Antibody side chains against a bacterial DUF433 protein

The target is a DUF433 domain-containing protein from bacteria: MSTERFQPTEHPHVDKILGASGIWQAVIKGTYVRVWALVGCHKRGMDEWEILRGFPTITAAQLCDALSYYNDHKDEIEAFIEKNERAYDGLLNEEQEVKT

The starting antibody Fv, with heavy (HC) and light (LC) chains each numbered sequentially: VH: QVQLVQSGAEVRKPGASVKVSCKASGDSLYYYTISWVRQAPGQGLEWMGSIIIFVRTTAYAQKFQGRVTITADESTSTAYMELSSLRSEDTAIYYCARSTIKSGQFGSWGKGTLVTVSS VL: DIQMTQSPSTLSASIGDRVTITCRASEGIRNYLAWYQQKPGKAPKLLIYKASKLQSGAPSRFSGSGSGTDFTLTISSLQPDDFATYYCQQVYNWPLTFGGGTKLEIK

Modelled complex:
């Protein structure tokens, strides 16, 4: 039993979770995977398979619903993406190629 | 550049457990994947499991399922691998490595921790 | 599970030779393949990622090619520092798996 609070949204695979910071975040229902993390990866060029491989606890239907949630809540999700821009360094960075 | 600093060599008897640490310096582990790879003397590389710290998710090789536990302490940028019910064939060097979700390759490696299991 | 078959298991070559090591996946892995170099007593070191991209700091004489199931690591002109064991690894799907290794020895 978690001490976190969850609230459903109009999207069947997306809940809001209240974290220790007092800020509600959209997550995939039943997980701690943040909608902004999935959306940011998608906007940065990861395809569906790449995202599902990197977030193995979620399904294709859940990912689609996260993207749909974003389209209904762009300002909310864009604010989280901007606030967490350094997260994508760890999620997405590739080693710099050595030039010959 | 991240440096992954592993705990020192361990000696254990069969049936015991061992816990090896892997501490990042120069960068955080939170948004990265940490993997554990072992190498028995004269043998190849064997993936044991990984932790995706940000989303609290682990994956384990079936061979080690039930004996290995991979955890992380975000406040200290340290990952841990615990292997229980040790056997002599668990004698190996245990490496930690860091990767990103997108690319998956192990770009940074610890220097390894020798674990010796002897009766 | 995706099996990675590396060949040859041992390869003898002379300085200056062009060396090719192969790696075959039991199913398609796109370009999610890495190559590592390991010298005795040392941790593996990444050489090639995404099948063909040279890691920062790796010598330009190393190159990788292939996609899908068949991959090669090529050393264009073998140097003394290149005598080591080489491993491929798929990072396409869980569980992650390594090839059996290729020990490159001086002839």

All structures and binding outcomes here are computer predictions rather than measurements.

Problem 1. The starting design is the first template. LC Lys53, in CDR-L2, only brushes target Glu94 and Glu97. What happens on swapping Lys53 to Trp?

Solution. Computed binding is essentially unchanged, and the template stays. The tryptophan lies against target Val98 and Lys99, near the chain's end, where extra packing seems to be worth little.

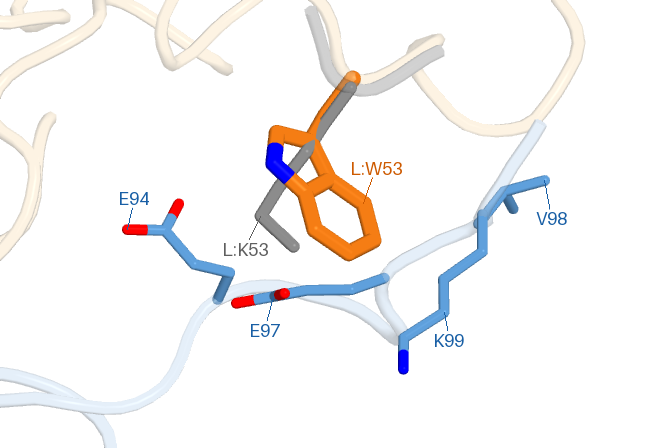
LC Lys53 to Trp beside target Glu94, Glu97, Val98 and Lys99, with the old side chain gray, the new one orange and target residues blue. These views use one predicted model apiece and draw its polar contacts as dashes; the text goes by what most predictions agree on, which may be fewer bonds.

Problem 2. HC Val55, in CDR-H2, rests on target Val33 and Phe55. HC Ile101, in CDR-H3, packs against target Gly54, Phe55 and Leu91, with backbone hydrogen bonds to Arg53 and Leu91. How do Val55 to Thr and Ile101 to Val fare together?

Solution. The modelled interface improves, and both swaps enter the template. The new residues keep the same partners, while HC Ile52 loses touch with target Pro56. Both side chains remain beta-branched, so a subtly better fit is possible, but the contacts neither explain the gain nor assign it to one swap.

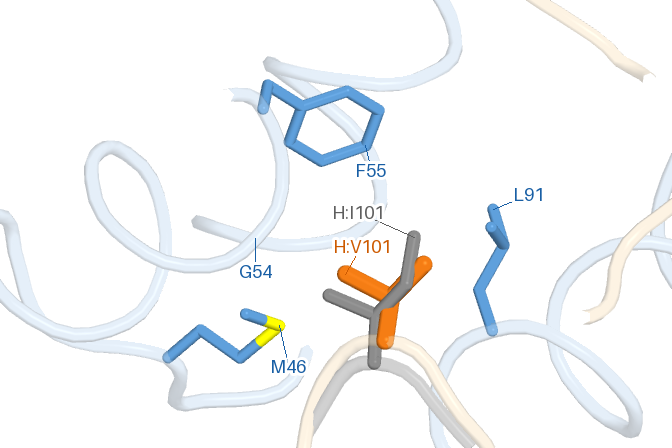
HC Ile101 to Val with target Met46, Gly54, Phe55 and Leu91.

Problem 3. In CDR-H2, HC Phe54 covers target Arg34, Trp36 and Ala37, its backbone bonding to Arg34. HC Arg56 pairs with target Glu4 and leans on target Tyr32, while HC Thr57 meets target Pro56 and Thr57. LC Tyr92 sits on target Trp49. What follows from HC Phe54 to Met, Arg56 to Lys and Thr57 to Val, plus LC Tyr92 to Pro?

Solution. Computed binding goes down sharply, and the swaps are dropped. The model cannot place the antibody reliably, so no new contacts can be read. Removing two aromatic rings and constraining CDR-L3 with proline are plausible causes that cannot be separated.

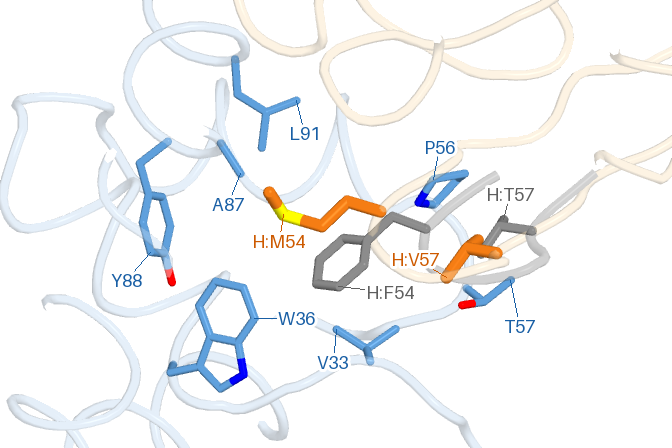
HC Phe54 to Met and Thr57 to Val near target Val33, Trp36, Pro56, Thr57 and Leu91.

Problem 4. HC Gln105, in CDR-H3, has no lasting contact with the target. What does Gln105 to Ile do?

Solution. The swap is predicted to be tolerated without benefit, so the template stands. Isoleucine also stays clear of the target, which probably accounts for the indifference. Nearby, HC Val101 trades its backbone bond to target Arg53 for one to Gly90.

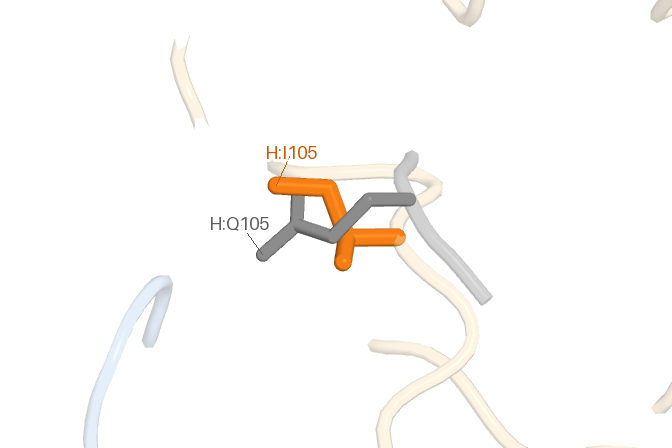
HC Gln105 to Ile, with no target residue close enough to draw.

Problem 5. HC Thr100, in CDR-H3, packs against target Gly90 and Asn93. What is the effect of Thr100 to Asp?

Solution. This is expected to reduce affinity, and threonine is kept. Aspartate only grazes target Gly90, Leu91, Asn93 and Glu94. It lacks threonine's methyl group and brings negative charge toward an acidic stretch, and either could explain the loss.

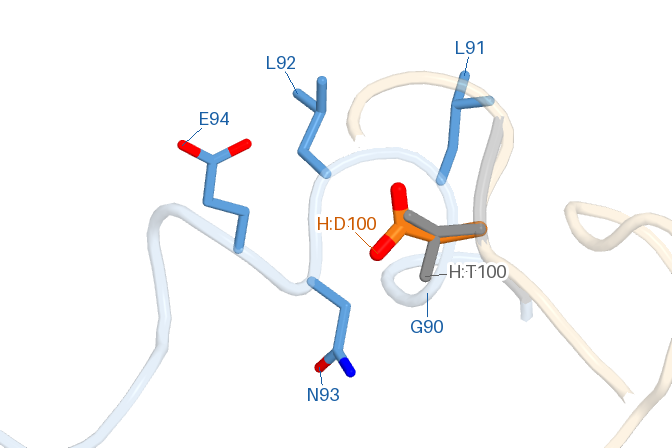
HC Thr100 to Asp alongside target Gly90 through Glu94.

Problem 6. HC Thr55 and Val101 flank target Phe55, HC Gly104 just reaches target Arg53, and LC Asn93 has no stable partner. What comes of HC Thr55 to Val, Val101 to Ile and Gly104 to Phe, with LC Asn93 to Thr?

Solution. The modelled interface deteriorates, leaving the template as it was. HC Phe104 packs on target Arg53 and Gly54, HC Val55 keeps its partners, and LC Thr93 remains free. Some packing appears elsewhere, but hydrogen bonds disappear from HC Ile101 and LC Trp94 to target Arg53, and from HC Lys102 to Leu91, as does HC Arg56's salt bridge. Undoing step 2 may cost something, and the ring may crowd CDR-H3.

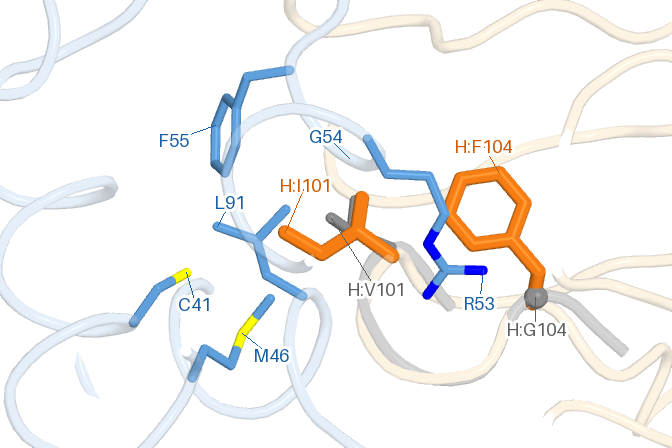
HC Val101 to Ile and Gly104 to Phe near target Arg53, Gly54, Phe55 and Leu91.

Problem 7. LC Tyr32 hydrogen-bonds to target Glu50 and packs on Arg53. LC Tyr49, in the framework, skims target Glu97. LC Trp94 touches target Pro56 and bonds to the Arg53 backbone, while HC Gln105 touches nothing steadily. How does the design respond to LC Tyr32 to Phe, Tyr49 to Arg and Trp94 to Tyr, with HC Gln105 to Ile?

Solution. Computed binding goes up, and all four swaps are carried forward. LC Arg49 forms a salt bridge with target Glu94, which LC Lys50 now touches too. LC Phe32 packs on target Trp49 and Arg53, LC Tyr94 keeps the Pro56 contact, and HC Ile105 remains free. Positive charge facing the target's acidic tail is an appealing explanation, though only Ile105 has been tried alone, and it made no difference.

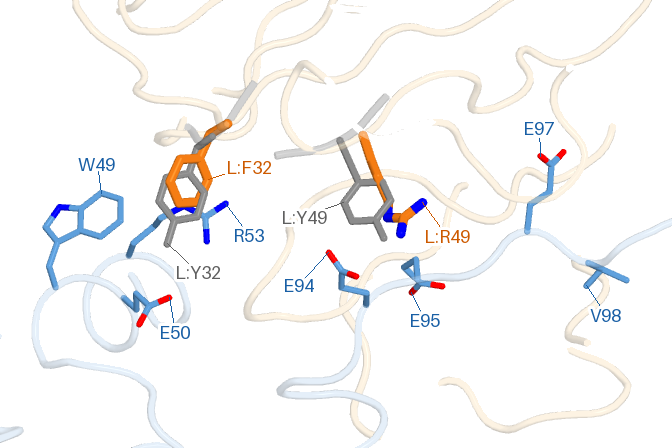
LC Tyr32 to Phe and Tyr49 to Arg with target Trp49, Glu50, Arg53, Glu94 and Glu97.

Problem 8. HC Arg56 pairs with target Glu4 and both bonds to and packs on target Tyr32. HC Gly104 grazes target Arg53, HC Ser108 has no steady partner, and LC Tyr94 rests on target Pro56. What about HC Arg56 to Gly, Gly104 to Glu and Ser108 to Asn, with LC Tyr94 to Asp?

Solution. The set is predicted to be severely damaging and is discarded. No dependable binding position emerges. Stripping away arginine's contacts or adding two acids against an acid-rich target could be responsible.

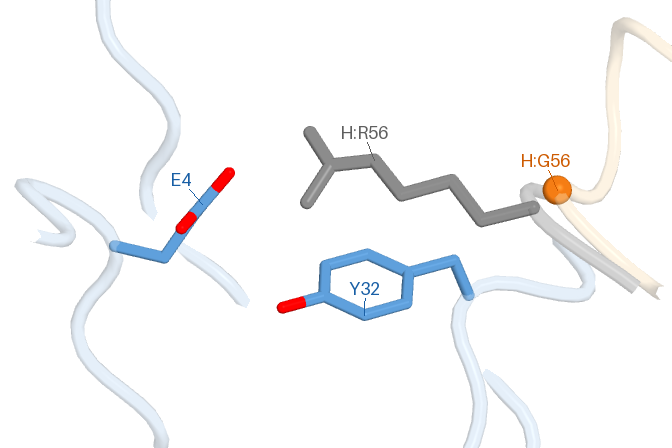
HC Arg56 to Gly near target Glu4 and Tyr32, with the variant laid onto the template's pose.

Problem 9. LC Ser56, in CDR-L2, lightly touches target Lys99. What does Ser56 to Arg bring?

Solution. Predicted affinity holds level, and serine stays. The arginine skims target Gln96, Glu97 and Val98 without forming a salt bridge. Merely placing positive charge near the tail appears insufficient.

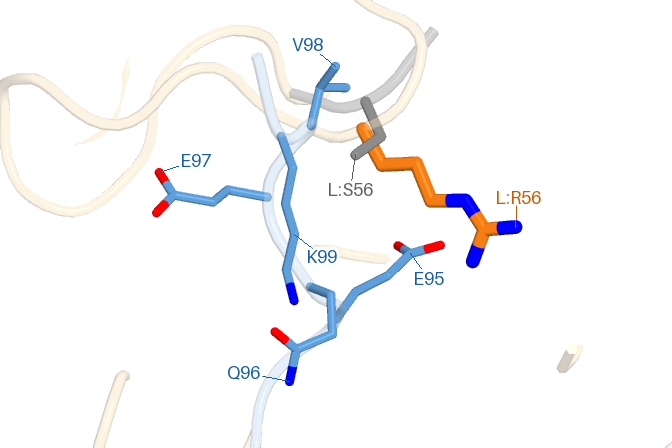
LC Ser56 to Arg beside target Glu95 through Lys99.

Problem 10. In CDR-H1, HC Tyr31 packs on target Ala87, and HC Tyr32 on Asp89 and Gly90. HC Phe54 contacts target Arg34, Trp36, Ala37 and Leu91, and HC Ile105 is free. What results from HC Tyr31 to Trp, Tyr32 to Arg, Phe54 to Trp and Ile105 to Asn?

Solution. The modelled interface deteriorates badly, and none is kept. The antibody shifts on the target. HC Trp31 still meets Ala87, HC Arg32 bonds to the Gly90 backbone and HC Asn105 brushes Glu94, but HC Trp54 retains only Leu91. HC Val101 and Lys102 lose backbone bonds to target Gly90 and Leu91, suggesting that the larger side chains may push CDR-H3 out of place.

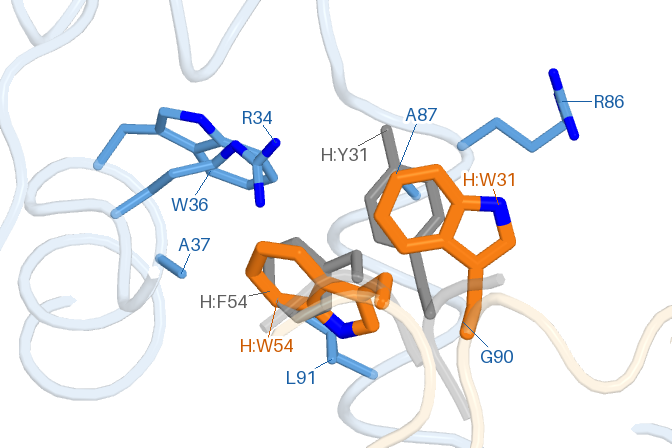
HC Phe54 to Trp and Tyr31 to Trp among target Arg34, Trp36, Ala37, Ala87 and Leu91.

Problem 11. HC Tyr31 lies on target Ala87, and LC Tyr94 on target Pro56. How do HC Tyr31 to Asp and LC Tyr94 to Glu turn out?

Solution. The pair is expected to reduce affinity greatly, so both tyrosines remain. The predicted complex is too uncertain to yield contacts. Each swap puts a carboxylate where a ring covered nonpolar surface, probably a poor exchange, although either might dominate.

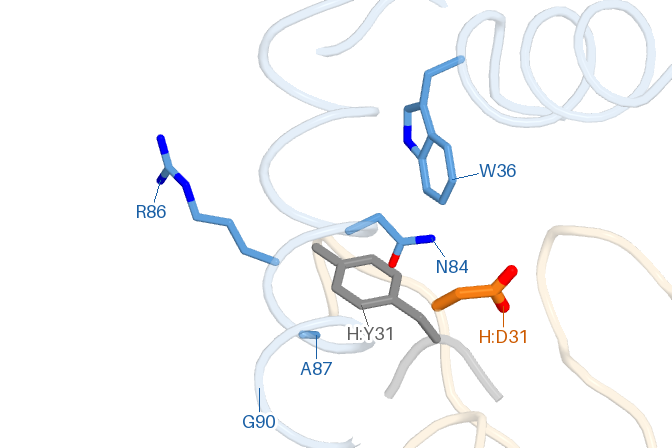
HC Tyr31 to Asp near target Trp36, Asn84, Arg86, Ala87 and Gly90.

Problem 12. HC Phe54 sits among target Arg34, Trp36, Ala37 and Leu91, and HC Thr55 on target Val33 and Phe55. LC Phe32 covers target Trp49 and Arg53, and LC Arg49 pairs with Glu94. What happens with HC Phe54 to Trp and Thr55 to Ser, plus LC Phe32 to Ser and Arg49 to Ile?

Solution. Computed binding goes down steeply, and the template is retained. HC Trp54 moves toward target Val33 and Phe55, giving up Trp36, Leu91 and the backbone bond to Arg34. HC Ser55 holds only target Val33, LC Ser32 scarcely reaches Trp49, and LC Ile49 grazes Glu95 with no salt bridge. These losses probably add up.

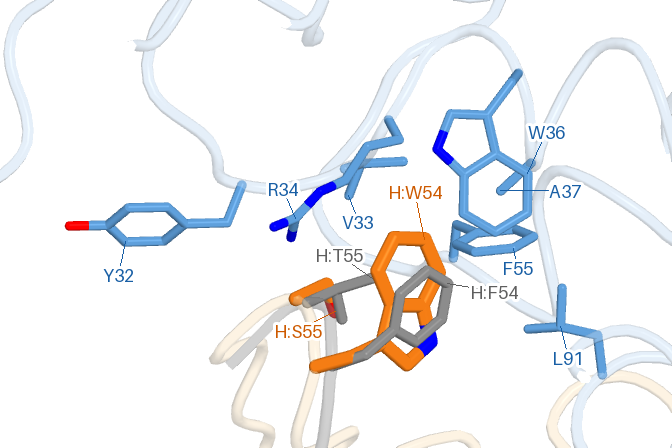
HC Phe54 to Trp and Thr55 to Ser with target Val33, Arg34, Trp36, Ala37, Phe55 and Leu91.

Problem 13. HC Gly104, in CDR-H3, makes only glancing contact with target Arg53. What is the outcome of Gly104 to Leu?

Solution. The swap is predicted to be advantageous and joins the template. Leucine packs on target Arg53, plausibly covering the nonpolar part of its long side chain, although LC Lys50 loses its packing on Glu94. Phenylalanine reached Arg53 too in step 6, but its own effect, like glutamate's in step 8, is hidden by accompanying swaps.

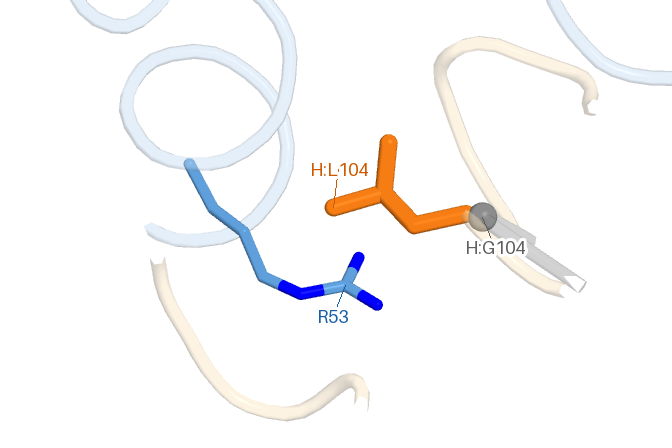
HC Gly104 to Leu next to target Arg53.

Problem 14. HC Tyr32 lies against target Gly90. What does Tyr32 to Phe change?

Solution. The modelled interface is about as good as before, and tyrosine stays. Phenylalanine covers the same glycine, so the hydroxyl appears dispensable.

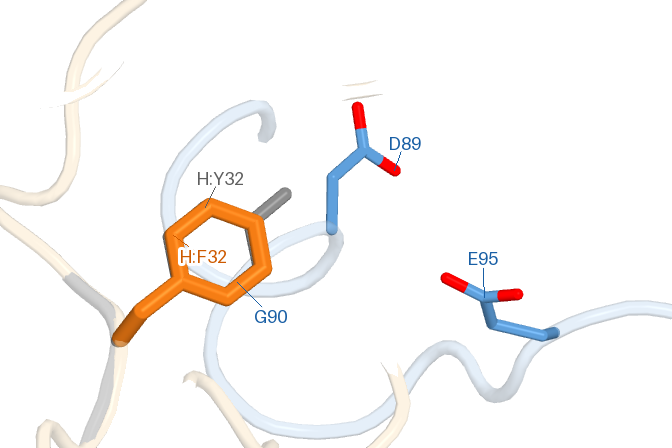
HC Tyr32 to Phe near target Asp89, Gly90 and Glu95.

Problem 15. LC Phe32, in CDR-L1, packs on target Trp49 and Arg53. What does the reverse swap, Phe32 to Tyr, do?

Solution. Computed binding hardly moves, so phenylalanine remains. Tyrosine packs on the same residues without regaining its bond to target Glu50. The gain in step 7 therefore more likely came from LC Arg49, LC Tyr94 or the combination.

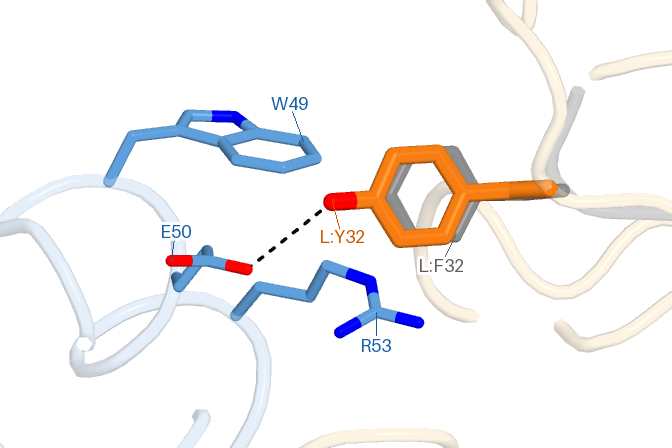
LC Phe32 to Tyr with target Trp49, Glu50 and Arg53.

Problem 16. HC Tyr31 touches target Ala87. LC Tyr92 packs on target Trp49, its backbone bonding to Arg53. How do HC Tyr31 to His and LC Tyr92 to Leu compare?

Solution. They are predicted to be tolerated, with no gain to alter the template. Both preserve the old contacts. A smaller ring seems enough for Ala87, leucine can cover Trp49, and the backbone bond needs no aromatic side chain.

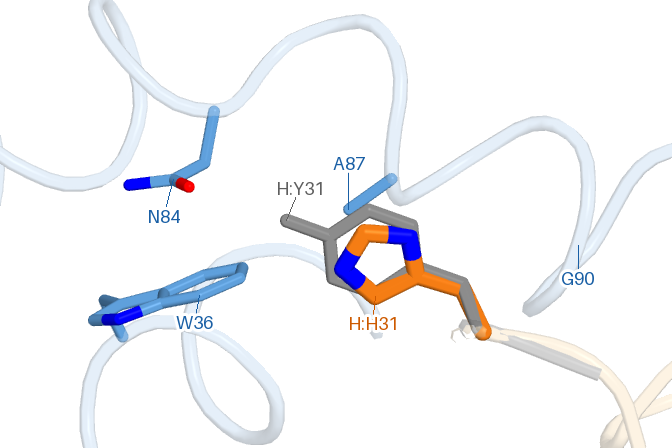
HC Tyr31 to His near target Trp36, Asn84, Ala87 and Gly90.

Problem 17. HC Tyr30 brushes target Arg34. HC Phe54 bonds to that arginine through its backbone and packs on it, Trp36, Ala37 and Leu91. What follows from HC Tyr30 to Arg and Phe54 to Leu?

Solution. Computed binding goes down a long way, and both swaps are rejected. HC Arg30 brings positive charge close to target Arg34. HC Leu54 keeps the backbone bond but packs only on Trp36. Repulsion and lost packing probably outweigh the salt bridge that HC Arg56 makes with target Glu4.

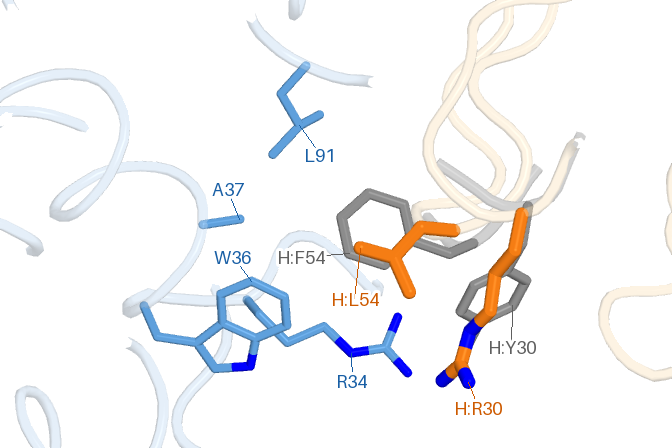
HC Phe54 to Leu and Tyr30 to Arg beside target Arg34, Trp36, Ala37 and Leu91.

The best design overall is the template from step 13: VH: QVQLVQSGAEVRKPGASVKVSCKASGDSLYYYTISWVRQAPGQGLEWMGSIIIFTRTTAYAQKFQGRVTITADESTSTAYMELSSLRSEDTAIYYCARSTVKSLIFGSWGKGTLVTVSS VL: DIQMTQSPSTLSASIGDRVTITCRASEGIRNFLAWYQQKPGKAPKLLIRKASKLQSGAPSRFSGSGSGTDFTLTISSLQPDDFATYYCQQVYNYPLTFGGGTKLEIK

It carries HC Thr55, Val101, Leu104 and Ile105 with LC Phe32, Arg49 and Tyr94. Its interface is modelled with confidence, and it is predicted to bind far better than the starting design.

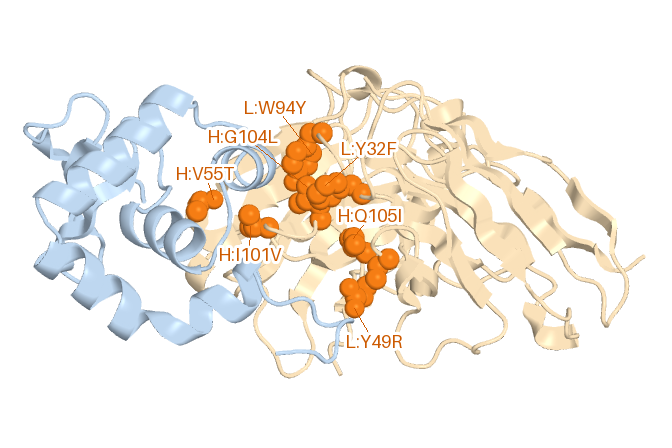
The whole final complex, with the target pale blue, the binder pale orange and side chains that differ from the start as orange spheres.

The predictions favor a compact CDR-H3 gripping target Arg53 and the region from Gly90 to Leu92. HC Thr100 and Val101 supply small branched side chains, HC Val101 and Lys102 pair backbones with Leu91, and HC Leu104 covers Arg53. In CDR-H2, they favor threonine at HC 55 and phenylalanine at HC 54, between target Arg34, Trp36, Ala37 and Leu91. Every design replacing that phenylalanine is predicted to bind far worse, though each carries other swaps.

Around this core, the model prefers rings at HC 31 and 32 and at LC 32 and 94, and accepts tyrosine or leucine at LC 92 over target Trp49. Positive side chains suit the acidic tail where they form salt bridges, as LC Arg49 and Lys50 do with Glu94 and LC Lys53 does with Glu97. The predictions argue against aspartate at HC 100 and, less firmly because the swaps came in groups, against acids at HC 31 or LC 94, positive charge beside target Arg34, and shrinking the side chains at HC 56 or LC 32 to glycine or serine.